# Side-chain preferences of a minibinder against a MoaF-like protein

A proline in a loop between two strands, flanked by glycine and glutamate, was the landmark of this site on a MoaF-like domain-containing protein from Stenotrophomonas. A 76-residue minibinder met the site with its N-terminal loop and second helix.

Target sequence: MSTLLGLTAAAALASPTPQTHPDHPYPGIGRVVEVDFGENAYELRFEEDGRTMTYVGIRGPEQGETETVEYTAIATAPDHYLLYWIEPVHRATVAQVQDWFEDRVYTNITSEGLEFTNLSGTLRDKGPL

Starting binder sequence: SPAEEAVPHRSPEEVAEGIAKYAAKIEEVEAKIAEVLQSGNLDEAKLAALQKELREYEIMGAMLKNVQRKKKEAAQ

All structures and changes in binding described here were computed, not measured. In the starting model, the binder's loop lay along target residues V56, I58, G60, Q63 and G64, while its second helix crossed the landmark proline, P61. Each mutant was compared with the parent sequence, meaning the best design up to that point.

## 1. P8Q

Weaker binding was computed for P8Q. The binder's loop proline had only grazed target Q63 and G64, and the mutant could not be placed reliably. Such slight contact hardly explained the loss, although proline may have helped by stiffening the loop.

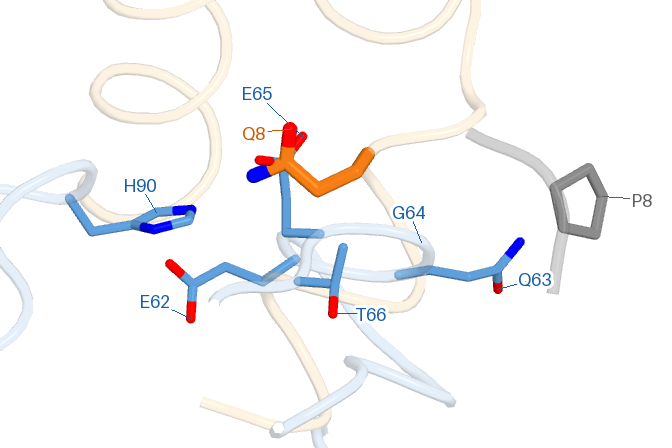
P8Q laid onto the parent pose, with the old side chain gray, the new one orange and target residues, including Q63 and G64, blue. Each close-up shows one of several predicted models, with close polar atoms joined by dashes; the description keeps to bonds found in a majority of the models.

## 2. R10S

The R10S mutation was predicted to hurt binding severely. From the binder's loop, R10 had hydrogen-bonded to the backbone of target G60. No dependable pose emerged with serine, which was probably too short to span that gap.

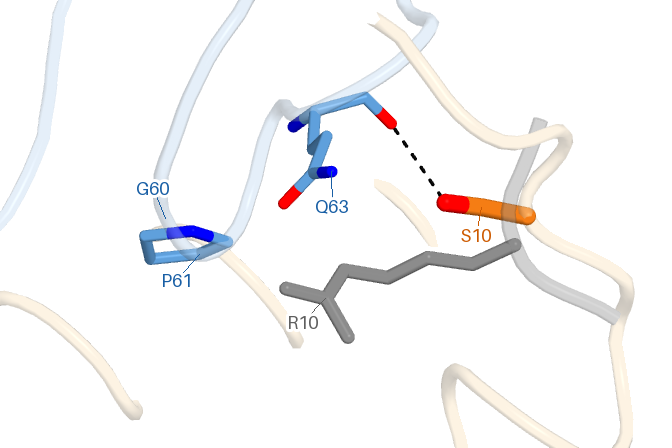
R10S beside target G60, P61 and Q63.

## 3. A3L, V7I and R10Y

Compared with the parent sequence, the binder carrying A3L, V7I and R10Y showed a large loss of predicted affinity. In its loop, A3 had brushed target R45, V7 had nestled against V56, I58, Q63 and G64, and R10 had bonded to G60. The new pose was uncertain, and losing the arginine was a plausible but unisolated cause.

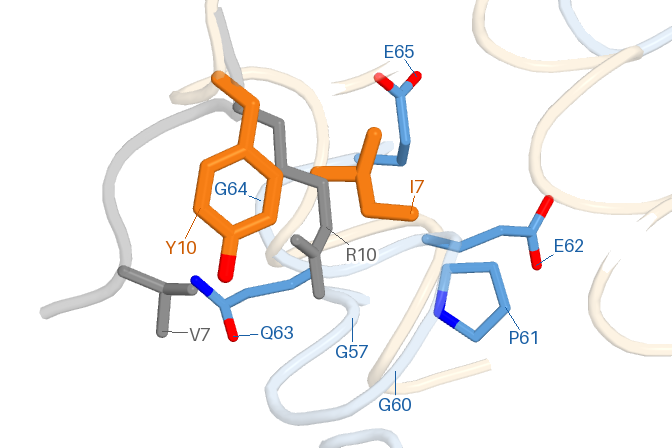
R10Y and V7I laid onto the parent pose near target G60, Q63 and G64.

## 4. L64R

L64R fell far short of the parent sequence in the prediction. L64, on the binder's second helix, had rested against target P61, whereas the mutant had no reliable placement. A flexible, charged side chain presumably made a poor cover for the nonpolar proline ring.

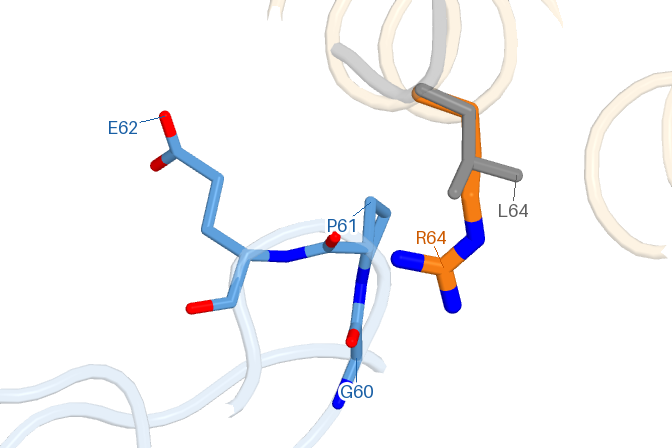
L64R laid onto the parent pose beside target G60, P61 and E62.

## 5. M63Y

M63Y counted as a major setback for modelled binding. The binder's helical M63 had lain against target P61 and E62. Tyrosine gave no trustworthy pose, perhaps because its rigid ring could not follow a surface to which methionine could adapt.

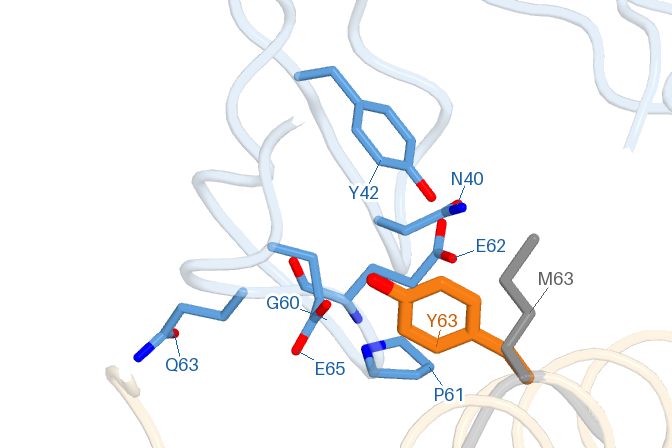
M63Y laid onto the parent pose among target N40, Y42, P61 and E62.

## 6. K70G

On this prediction, K70G made binding weaker. K70, further along the second helix, had leaned on target H90 and hydrogen-bonded to its backbone. The mutant's position was unresolved, but glycine offered no side chain for these contacts and may also have loosened the helix.

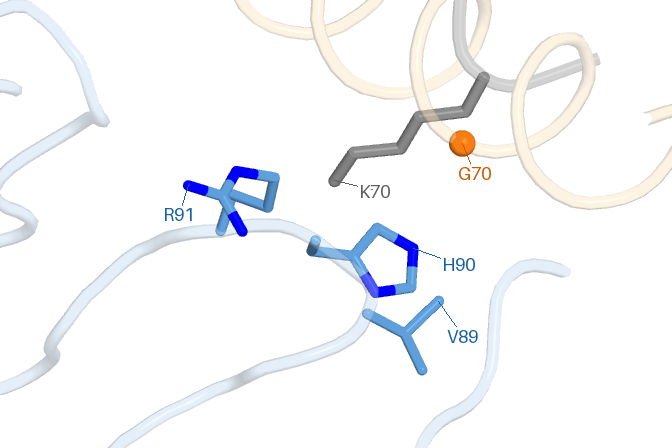
K70G beside target V89, H90 and R91.

## 7. A3V

Essentially unaltered binding was computed for A3V. Like alanine, valine at this loop position only skimmed target R45. A backbone hydrogen bond from binder P8 to target Q63 appeared without evident benefit, and the mutation was not retained.

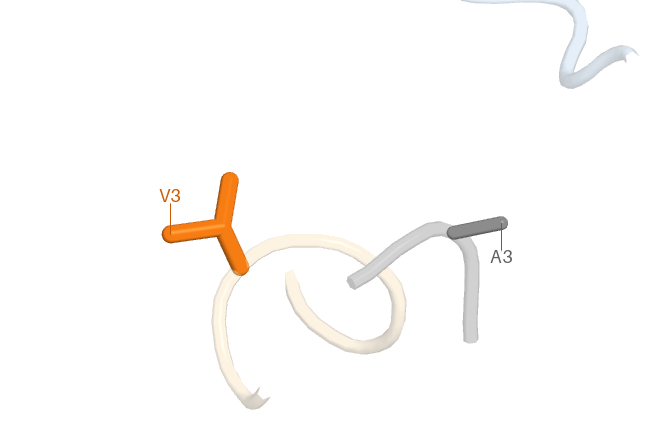
A3V with the old binder laid onto the new pose and no target residue near enough to draw.

## 8. V7L, R10M and I59F

Together, V7L, R10M and I59F were predicted to hurt binding badly. They altered the binder's loop contacts around target V56 and G60 and its helical contact with T117, leaving no credible pose. Methionine lacked arginine's hydrogen-bond donors, though either enlarged hydrophobic side chain could also have contributed.

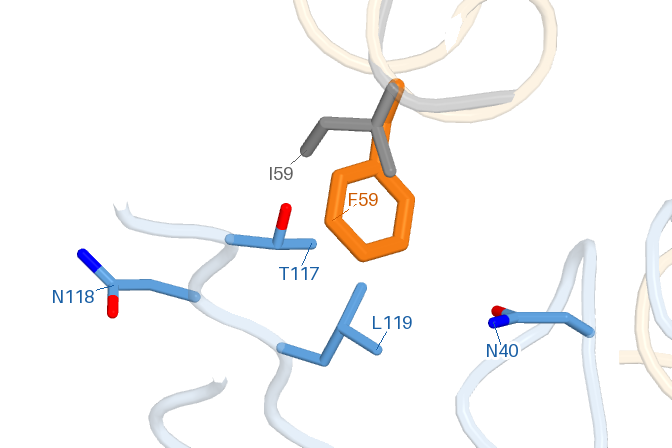
I59F laid onto the parent pose near target N40, T117 and L119.

## 9. V7Y

Relative to the parent sequence, the V7Y binder showed a steep drop in predicted affinity. Valine had fitted against target V56, I58, Q63 and G64, where a strand gave way to the loop. The mutant could not be positioned with confidence, suggesting that this patch suited a compact side chain.

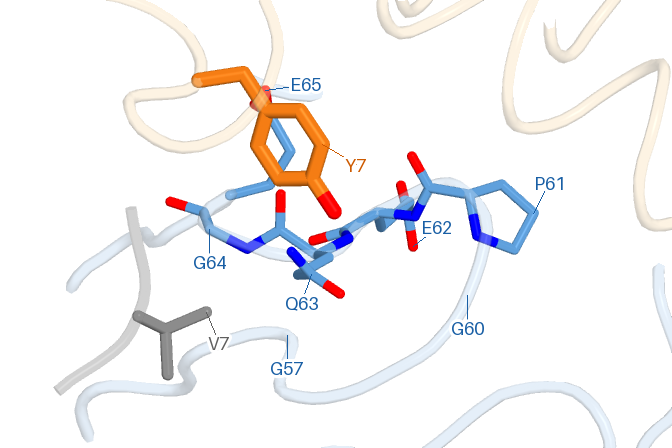
V7Y laid onto the parent pose near target G57, Q63 and G64.

## 10. L64K

L64K underperformed the parent sequence by a wide computed margin. Leucine's packing on target P61 gave way to an uncertain pose, as it had with arginine. This strengthened the inference that long, positively charged side chains were unsuitable here.

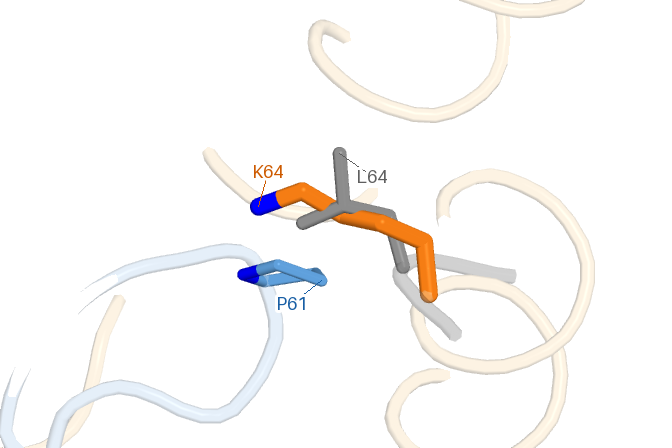
L64K beside target P61.

## 11. V7Y, I59Y and V67I

The combination of V7Y, I59Y and V67I was a loss for modelled binding. Besides changing the loop valine, it replaced helix residues that had touched target T117 (binder I59) and E62 and E65 (binder V67). No firm pose resulted. V7Y had been unfavorable alone, but the effects of its companions could not be separated.

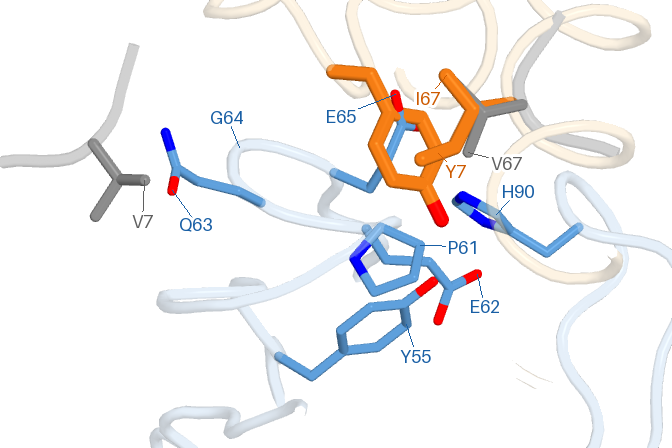
V7Y and V67I laid onto the parent pose near target E62, Q63, G64 and E65.

## 12. A62R

According to the prediction, A62R made binding stronger. Alanine on the second helix had made no lasting target contact, whereas arginine packed against E115, formed a salt bridge with it and hydrogen-bonded to T117. The bond between binder P8 and target Q63 also appeared, but it had brought no gain with A3V, so arginine's reach and charge were the likelier explanation. This mutant became the parent sequence.

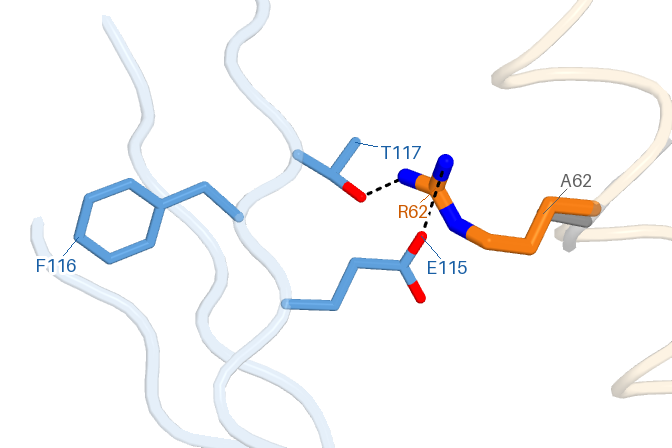
A62R beside target E115, F116 and T117.

## 13. L64F

Tighter binding was computed for L64F. Phenylalanine kept leucine's contact with target P61, and binder R10 additionally settled against target Q63. Aromatic faces often pack well on proline rings, which may have accounted for the gain. L64F was carried forward with A62R.

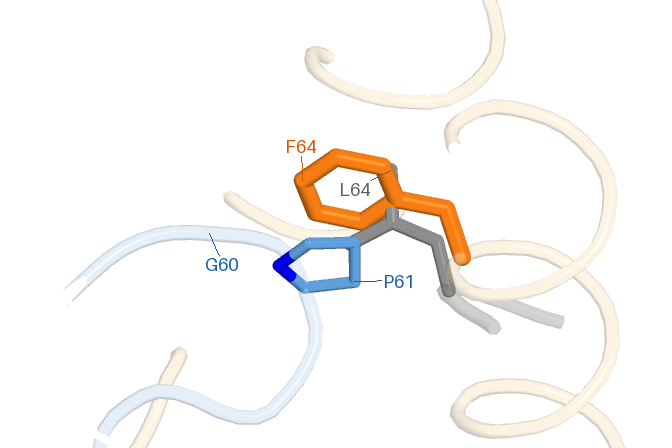
L64F beside target G60 and P61.

## 14. R10E, M63F and F64H

The set R10E, M63F and F64H was predicted to damage binding greatly, and its pose was indeterminate. Binder R10 had engaged target G60 and Q63, while M63 and F64 had covered P61. Glutamate could not donate arginine's hydrogen bond, and phenylalanine resembled the unfavorable tyrosine at position 63, but no single mutation could be blamed.

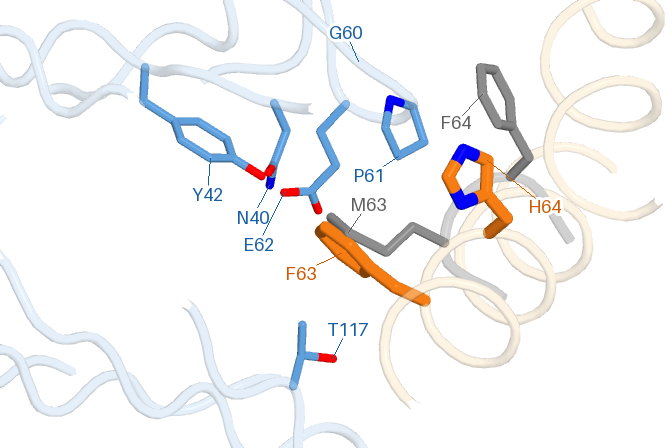
M63F and F64H among target Y42, P61, E62 and T117.

## 15. M63Y

Against the updated parent sequence, the M63Y binder again showed a large loss of predicted affinity. No convincing arrangement replaced methionine's packing on target P61 and E62. The neighboring R62 and F64 apparently did nothing to accommodate the ring.

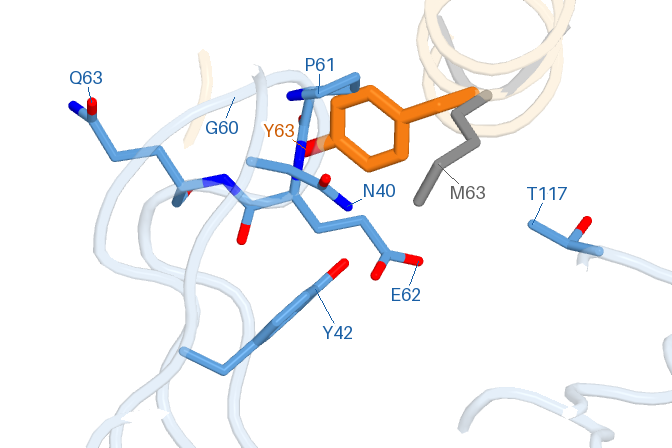
M63Y laid onto the parent pose near target P61, E62 and T117.

## 16. R10A

R10A ranked far below the parent sequence in modelled binding and yielded no secure pose. A methyl group could hardly reproduce arginine's bond to target G60 or its packing on Q63, consistent with the result for serine.

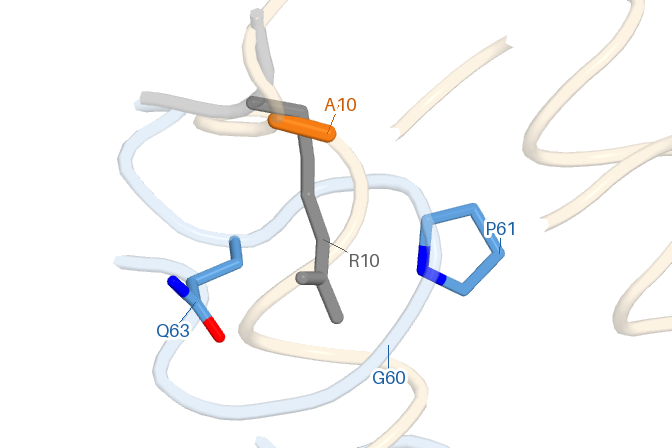
R10A laid onto the parent pose beside target G60, P61 and Q63.

## 17. M60Y

M60Y was a step backward for predicted binding. Tyrosine on the second helix preserved methionine's contacts with target E39, N40 and P61 and added a hydrogen bond to N40. Binder I59 and V67 gained packing on target T117 and E62, respectively, while M63 lost its contact with E62. These contacts did not readily explain the decline, and methionine was kept.

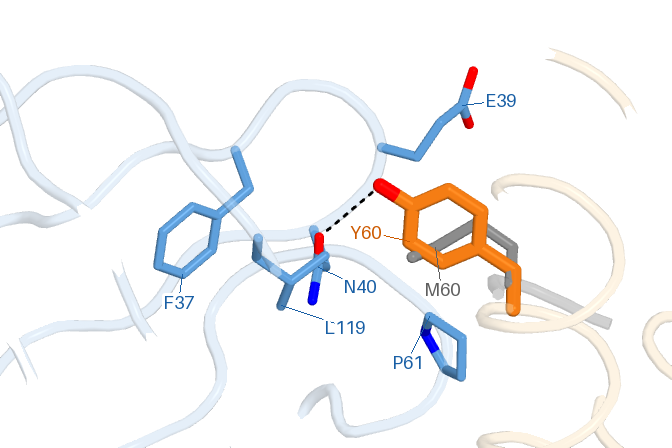
M60Y among target F37, E39, N40, P61 and L119.

## 18. H9K, A20E and F64H

In the prediction, H9K, A20E and F64H together strengthened binding, and all were retained. In the binder's loop, K9 kept histidine's packing on target G64 and E65 but lost its hydrogen bond to the G64 backbone. Position 20, on the first helix, made no persistent contact before or after. H64 still lay on target P61, and binder M63 gained contact with target T117. No mutation could be credited individually, but histidine at position 64 was evidently acceptable in this combination.

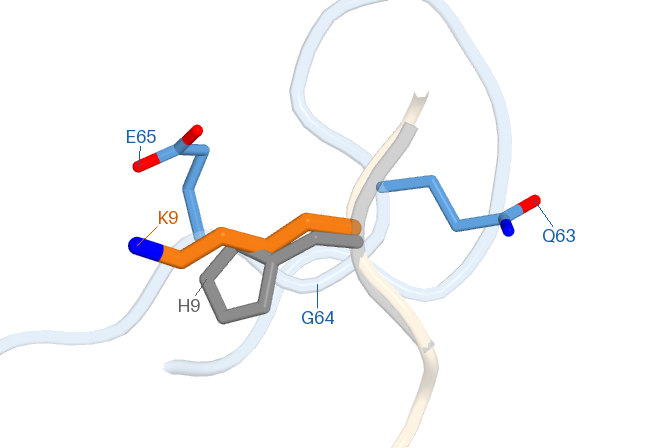
H9K beside target Q63, G64 and E65.

## The resulting design and the target's preferences

The best design carried H9K, A20E, A62R and L64H relative to the start, and was predicted to bind far better, with a confidently modelled interface.

Final binder sequence: SPAEEAVPKRSPEEVAEGIEKYAAKIEEVEAKIAEVLQSGNLDEAKLAALQKELREYEIMGRMHKNVQRKKKEAAQ

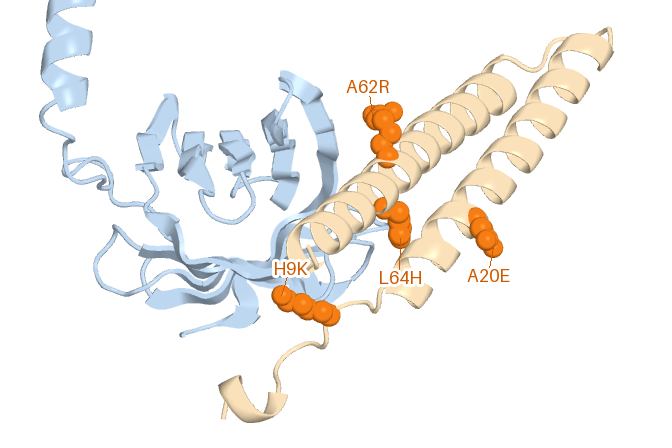
The whole final complex, with the target pale blue, the binder pale orange and side chains differing from the start as orange spheres.

The predictions favored a binder that surrounded target P61 with flexible methionines at positions 60 and 63, a ring at 64 (phenylalanine, or histidine in the final combination) and the retained V67. In the binder's loop, they favored compact valine at 7, proline at 8 and especially arginine at 10, reaching the backbone of target G60.

Polar contacts bordered this core: in the final model, binder Y22, N66, K70 and E73 met target E39, E115, H90 and R91, respectively, although only K70 had been varied. Arginine was favored over alanine at 62, even though its salt bridge was not among the final model's contacts.

The predictions argued against replacing binder R10, and against tyrosine at 7, 60 or 63, glutamine at 8, lysine or arginine at 64, and glycine at 70.